Side-chain substitutions in a nanobody against a Magnetococcales protein

A binder at this site has to satisfy a mixed surface, where the polar backbone of exposed strands lies among charged, aliphatic and aromatic side chains. The target is a gamma-butyrobetaine hydroxylase-like N-terminal domain-containing protein from Magnetococcales, and the binder is a nanobody. All structures and binding outcomes here are computed estimates, and none has been measured.

Target sequence: MKLDQTRFGSAHLPTEIRQISAEKVLEITWENGLKSRYSMEALRVFCPCAECRGHTPDQKKLIDGKLDVTLKMIEPVGHYAVRLGFSDDHDSGIYDWEMLFDLDENMETYWKGYEAELQQAGKRRRPSVFAIKVV

Starting nanobody: QVQLVETGGGLVQPGGSLRLSCTASGFTFSDSTMNWVRQAPGKGLEWLSSIWDGTGLKLYADSVKGRFTISRDNAKNTLYLQMNSLQPDDTAVYFCAKGPALIDEPSADYWGQGTQVTVSS

Co-folded model of the target and the binder:
């Protein structure tokens, strides 16, 4: 199926974005009234920037330890995307609307693939740290 | 020089409404992301809402979604915040700010002086 280019180079346009800090979720409302919800972890681990994705498949970086990451910044990029800044200071990813829509539609598949990659690499979603206890 | 001037604050009863305005000058308003941020007594800065240029995409914090509506009038260089169903916990100084959406630790390129909103019986 060919993508129909109607406005701003996108077949899907958001009208509203809502941060849900208590759930660590970003919610997007699209023009057709549909809503998409993304964990902040998922947005971080599927970051499309060159550092995370690389230019070739062998350069792809498996992002781990981001279970607790939150958003610090949401910046519009033209009319076609947002740039997201995270609590780990990573802020170079530009998420276009078509990527975000695809990510929501296919999240189950992408997430299962990610979990399998973590298992194969012996890595975890939870940060590997010594606990610094503040009581 | 960039100037942001908030107006429309005041005293209202619980359940009441106010509309805040922020008049902007010294930059191309229509090309800028604009924000509302508040500071309640004894608390830090809290980002509430943003509106960007183009399609007018709007962003809201959980705390105000459904009660507050951000809007802009590019012909008047004015940003608005319509506040409905106000409660005592909404008592704060409300700031207009220019810059990217600032969620966790609000900061901005430029800030207004703020307008006081007080919700009490």
């Amino acid at each position: 199926m060919k993508l129909d280019q109607t406005r701003f180079g996108s077949a899907h346009l958001p009208t509203e974005i809502r941060q849900i800090s208590a759930e660590k979720v970003l919610e997007i409302t699209w023009e057709n009234g549909l809503k998409s919800r993304y964990s902040m972890e998922a947005l971080r681990v599927f970051c499309p920037c060159a550092e995370c994705r690389g230019h070739t498949p062998d350069q792809k970086k498996l992002i781990d330890g981001k279970l607790d990451v939150t958003l610090k910044m949401i910046e519009p990029v033209g009319h076609y995307a947002v740039r997201l800044g995270f609590s780990d200071d990573h802020d170079s990813g530009i998420y276009d609307w078509e990527m975000l829509f695809d990510l929501d539609e296919n999240m189950e598949t992408y997430w299962k693939g990610y979990e399998a990659e973590l298992q194969q690499a012996g890595k975890r979603r939870r940060p590997s740290v010594f606990a610094i206890k503040v009581v | 020089q960039v100037q942001l001037v908030e107006t429309g604050g005041g005293l209202v009863q619980p359940g009441g409404s106010l509309r805040l305005s922020c008049t902007a000058s010294g930059f191309t308003f229509s090309d800028s992301t604009m924000n509302w941020v508040r500071q309640a007594p004894g608390k830090g800065l809290e980002w509430l809402s943003s509106i960007w240029d183009g399609t007018g995409l709007k962003l809201y914090a959980d705390s105000v979604k459904g009660r507050f509506t951000i809007s802009r009038d590019n012909a008047k260089n004015t940003l608005y915040l319509q506040m409905n169903s106000l409660q005592p916990d909404d008592t704060a100084v409300y700031f207009c700010a220019k810059g990217p959406a600032l969620i966790d630790e609000p900061s901005a390129d430029y800030w207004g002086q703020g307008t006081q909103v007080t919700v009490s019986s």

Residues are numbered sequentially along each chain, without an antibody numbering scheme. In the starting design, binder Lys58 and Tyr60 pair through their backbones with the target strand carrying Ile17 and Gln19. CDR2 lies against target Pro76 and Trp97, and CDR3 against target Lys72 and Ile74. Each variant is made from the current lead, the best design up to that point.

The interaction made by the Ile103Leu variant is predicted to gain strength over the starting design. Both versions of this CDR3 residue touch target Gln19 and Ile74 and form a backbone hydrogen bond with target Lys72, but leucine also packs against Lys72. Moving the branch point away from the backbone probably improves the fit, although binder Asp53 loses a hydrogen bond to target His79. This variant becomes the current lead.

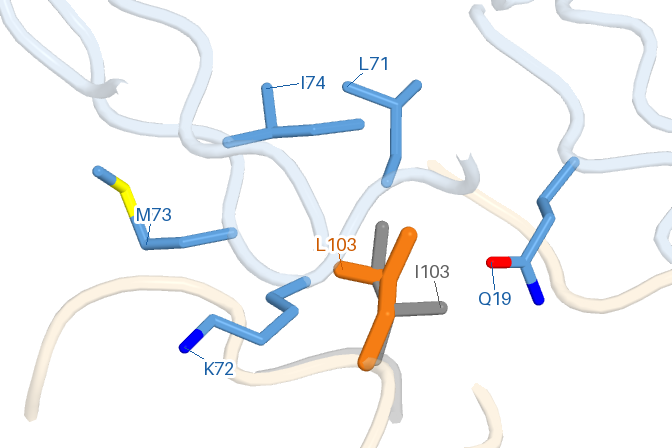
Ile103Leu is shown with the old side chain in gray, the new one in orange, and target residues including Gln19, Lys72 and Ile74 in blue. In every panel, a dashed line is a polar contact in that particular model; a bond that most other predictions lack is treated as absent in the text.

Introducing Thr55Tyr and Leu59Thr together sharply decreases predicted affinity. In the lead's CDR2, Thr55 rests against target His79, and Leu59 bridges target Ile17 and Ile74. The variant cannot be placed reliably on the target. Tyrosine may crowd its surroundings, or threonine may leave the two isoleucines poorly covered, but the effects cannot be separated. Neither mutation is kept.

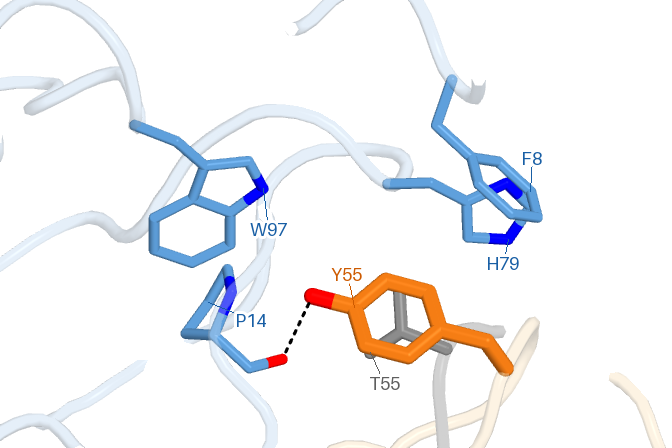
Thr55Tyr is shown with target Phe8, Pro14, His79 and Trp97.

With Leu103Phe, the nanobody is a weaker predicted binder than the current lead. Phenylalanine retains leucine's contacts and backbone hydrogen bond and also reaches target Leu71, so no lost contact explains the result. A rigid, flat ring may suit this spot less well than a branched aliphatic chain. Leu103 stays.

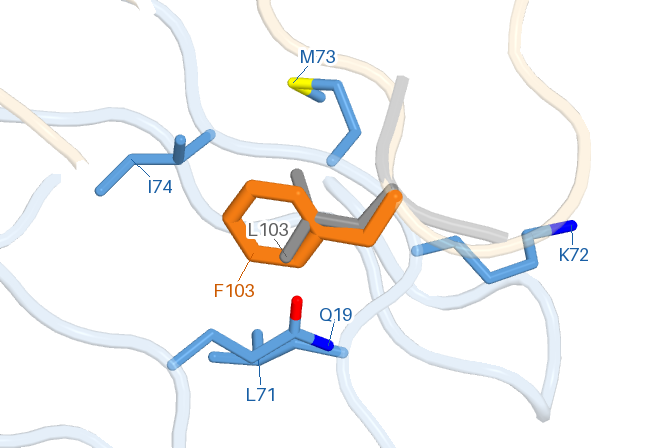
Leu103Phe is shown with target Gln19, Leu71, Lys72 and Ile74.

Leu57Phe is expected to make the binder hold the target far less tightly. In CDR2, Leu57 is surrounded by target Pro14, Thr15, Glu16, Ile17 and Trp97. No dependable bound structure emerges with phenylalanine, which suggests that this recess has too little room for the ring. The mutation is discarded.

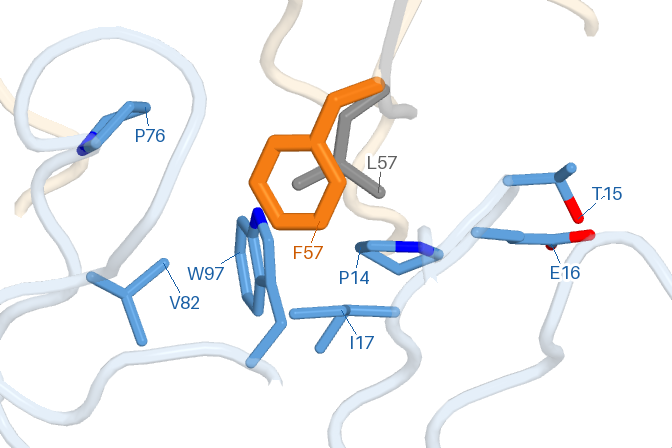
Leu57Phe is shown with target residues including Pro14, Ile17 and Trp97.

Trp52Arg is a large regression from the current lead in computed binding. The CDR2 tryptophan lies against target Glu75, Pro76, Val82 and Trp97, whereas the arginine variant has no trustworthy placement. Despite the nearby glutamate, this patch is mostly nonpolar, and burying a charge there is probably costly. The lead is unchanged.

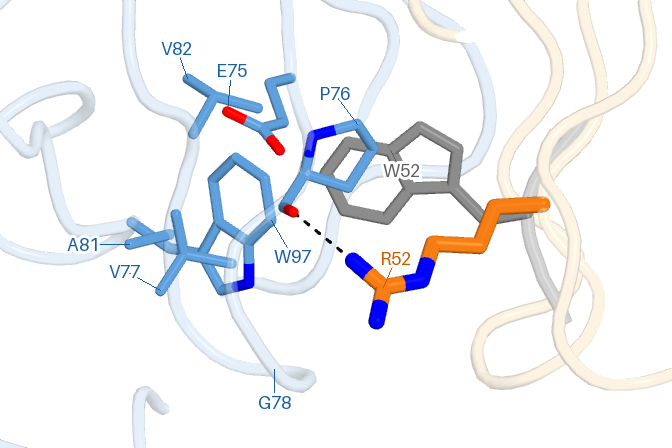
Trp52Arg is shown with target residues including Glu75, Pro76, Val82 and Trp97.

The pair Leu103Trp and Asp104Tyr is predicted to underperform the current lead. Both new rings touch target Lys72 and Met73, but binder position 103 gives up its contact with target Gln19 and its backbone hydrogen bond to Lys72. Farther away, binder Tyr60 and Asp62 lose backbone hydrogen bonds to target Gln19, and binder Trp52 leaves target Glu75. The combined bulk appears to disturb the pairing of the two chains, and both mutations are dropped.

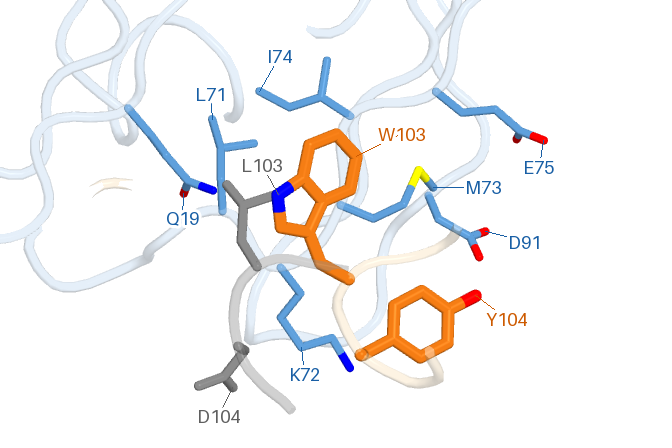
Leu103Trp and Asp104Tyr are shown with target residues including Gln19, Lys72, Met73 and Ile74.

The modelled interaction of the Thr33Ile variant loses strength against the current lead. Thr33 in CDR1 only grazes target Pro76, while isoleucine packs against it. Binder Trp52 gains a contact with target Ile74, but binder Pro100 loses one with target Glu75. The larger side chain may displace neighbouring loops, though these contacts do not clearly account for the decline. Thr33 is retained.

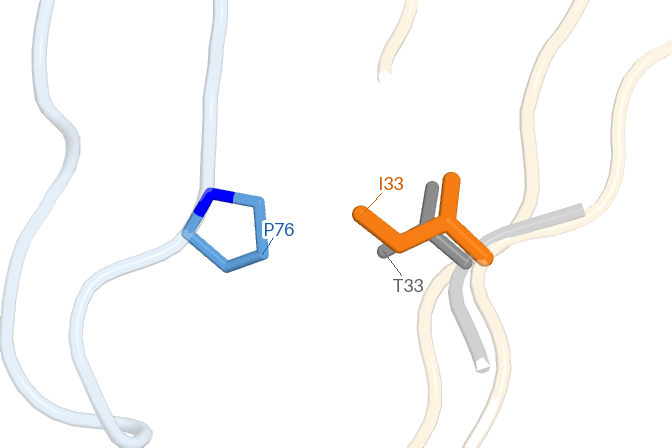
Thr33Ile is shown with target Pro76.

Introducing Leu102Asp greatly decreases predicted affinity. Leu102 in CDR3 rests on target Met73, whereas aspartate only brushes target Lys72 and forms no salt bridge. Binder Ala101 also loses its backbone hydrogen bond to target Ile74, while the bond from binder Asp53 to target His79 returns. The nonpolar contact with methionine probably helps hold CDR3 along the target strand, and Leu102 stays.

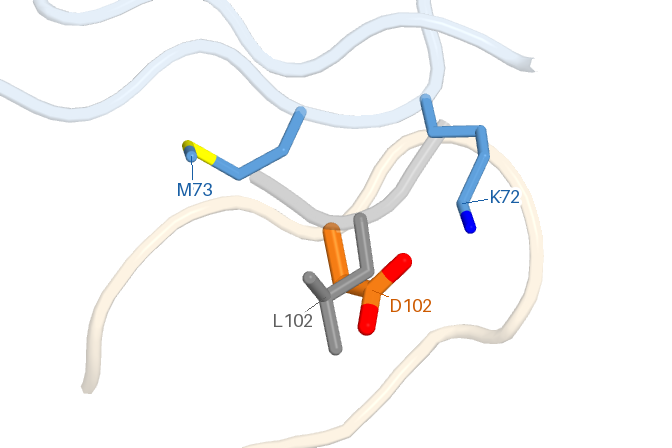
Leu102Asp is shown with target Lys72 and Met73.

With Leu57Ile and Asp104Glu, the nanobody is a stronger predicted binder than the current lead. Ile57 keeps the nonpolar contacts with target Pro14, Ile17 and Trp97 and sheds those with Thr15 and Glu16. Glu104, one methylene longer than aspartate, still lies against target Lys72 and adds a hydrogen bond to target Thr70. Binder Trp47 now touches target Gln19, and binder Trp52 touches target Ile74. Either mutation could be responsible for the gain, and both pass into the new lead.

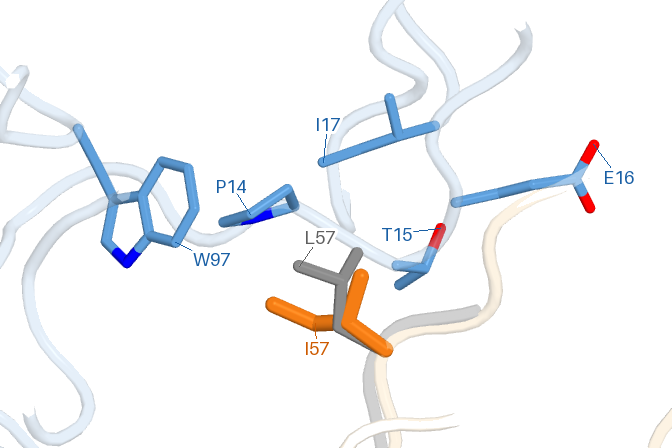
Leu57Ile is shown with target Pro14, Thr15, Glu16, Ile17 and Trp97.

Trp52Leu combined with Leu103Glu is expected to loosen the binder's hold severely. One mutation removes the ring that covers target Ile74, Glu75, Pro76, Val82 and Trp97. The other puts a charge where leucine meets target Gln19, Lys72 and Ile74. Either could weaken nonpolar packing, but the complex cannot be modelled with confidence, and neither is carried forward.

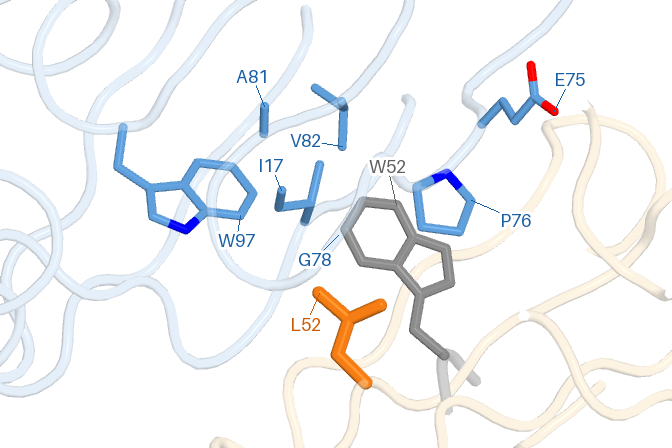
Trp52Leu is shown with target residues including Pro76, Val82 and Trp97.

Glu104Met is a regression from the current lead in computed binding. Methionine touches target Leu71, Lys72 and Ser87, but the hydrogen bond to target Thr70 disappears, as does the contact between binder Trp47 and target Gln19. A polar interaction seems to be worth more here than added nonpolar surface, and Glu104 remains.

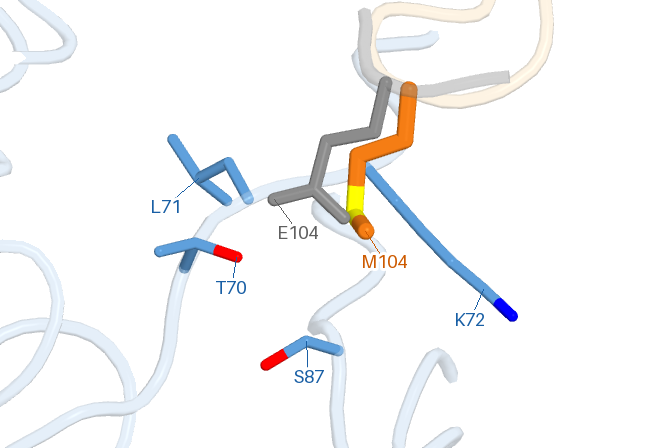
Glu104Met is shown with target Thr70, Leu71, Lys72 and Ser87.

Trp52Tyr is predicted to underperform the current lead. Tyrosine stays on target Pro76 and Val82 but no longer reaches Ile74, Glu75 or Trp97. It also brings a hydroxyl to a largely nonpolar patch, where that group may lose contact with water without gaining a hydrogen-bond partner. The mutation is not kept.

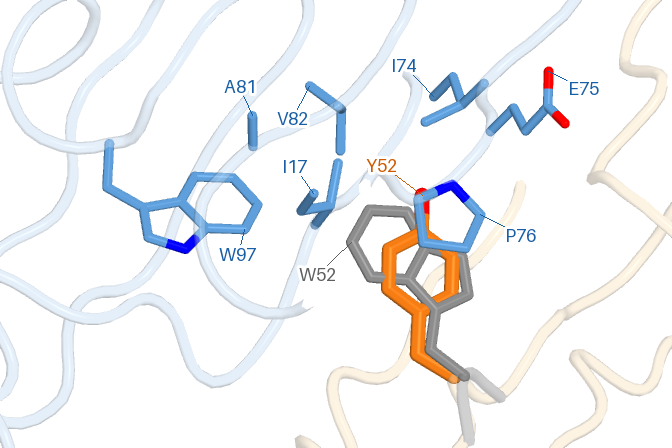
Trp52Tyr is shown with target residues including Ile74, Pro76, Val82 and Trp97.

The modelled interaction of the variant carrying Ile57Trp and Leu103Phe is far weaker than that of the current lead. No reliable complex is obtained. Tryptophan is probably too large for the space that Ile57 fills among target Pro14, Ile17 and Trp97, in line with the earlier phenylalanine there. However, Leu103Phe was itself unfavorable in an earlier lead, so both may contribute. Both are discarded.

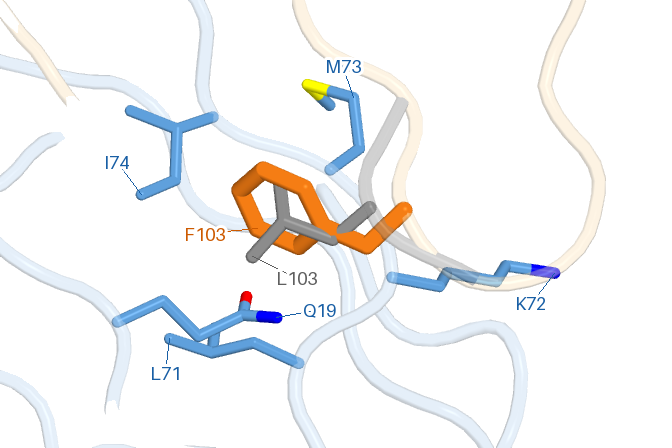
Leu103Phe is shown with target Gln19, Leu71, Lys72, Met73 and Ile74.

Gly56Ala is expected to leave the binder's hold about the same. Glycine and alanine at this CDR2 position both make only glancing contact with target Thr15, so the added methyl group appears to have little to engage or obstruct. The current lead keeps Gly56.

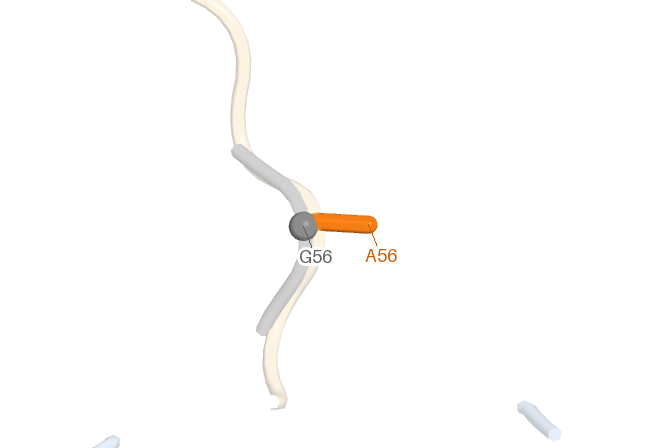
Gly56Ala is shown, with no target residue near enough to be drawn.

Trp52Phe is an improvement on the current lead in computed binding. Phenylalanine retains the contacts with target Pro76 and Val82 and gives up Ile74, Glu75 and Trp97, while binder Ala101 gains packing against target Ile74. Tyrosine touches the same target residues yet falls below tryptophan, which points to its hydroxyl as the liability. A compact, wholly nonpolar ring probably suits this patch, and the mutation is kept.

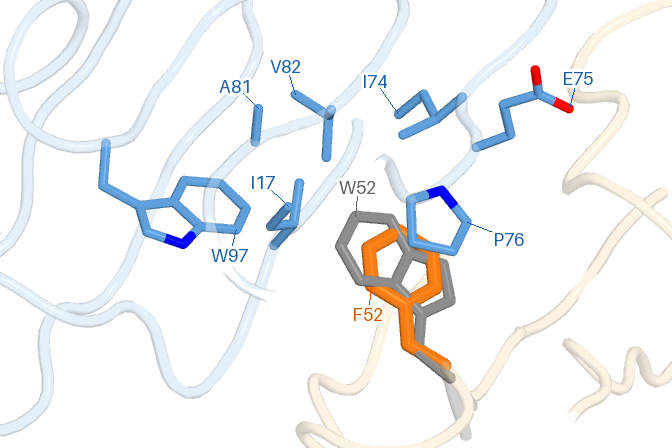
Trp52Phe is shown with target residues including Ile74, Pro76, Val82 and Trp97.

The best design overall carries Trp52Phe, Leu57Ile, Ile103Leu and Asp104Glu. Its predicted binding is far better than that of the starting nanobody, and its interface is modelled with confidence.

Final nanobody: QVQLVETGGGLVQPGGSLRLSCTASGFTFSDSTMNWVRQAPGKGLEWLSSIFDGTGIKLYADSVKGRFTISRDNAKNTLYLQMNSLQPDDTAVYFCAKGPALLEEPSADYWGQGTQVTVSS

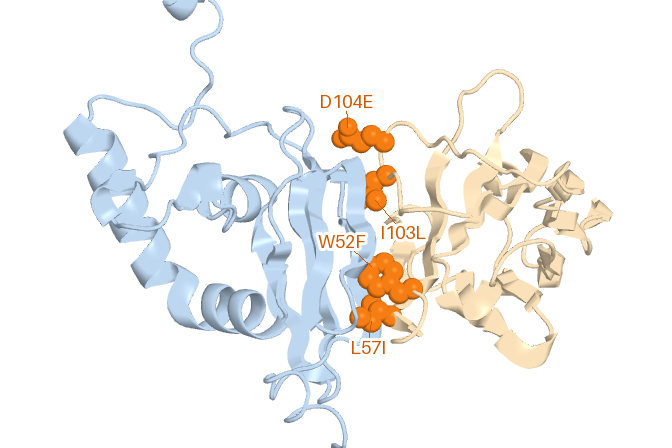
The final complex is shown with the target in pale blue, the binder in pale orange, and the side chains that differ from the start as orange spheres.

The predictions favor a binder that pairs its backbone with two target strands and fills the adjoining surface with closely fitting nonpolar side chains. Binder Lys58, Tyr60 and Asp62 bond to the backbone of the target stretch from Thr15 to Gln19, while binder Ala101 and Leu103 bond to target Ile74 and Lys72. In CDR2, the preferred residues are phenylalanine at 52, against target Pro76 and Val82, and a medium-sized aliphatic residue such as isoleucine at 57, against target Pro14, Ile17 and Trp97. Binder Leu59 spans the two strands, although it is never varied alone. In CDR3, the predictions favor leucine at 102 on target Met73, leucine at 103 between target Gln19 and Ile74, and a polar side chain at 104, such as glutamate, that can reach target Thr70.

They argue against a positive charge or a hydroxyl-bearing ring at binder position 52, aromatic rings at 57 and 103, aspartate at 102, methionine at 104 and isoleucine at 33. Across these variants, matching the local shape and polarity is a better guide to predicted binding than touching more target residues.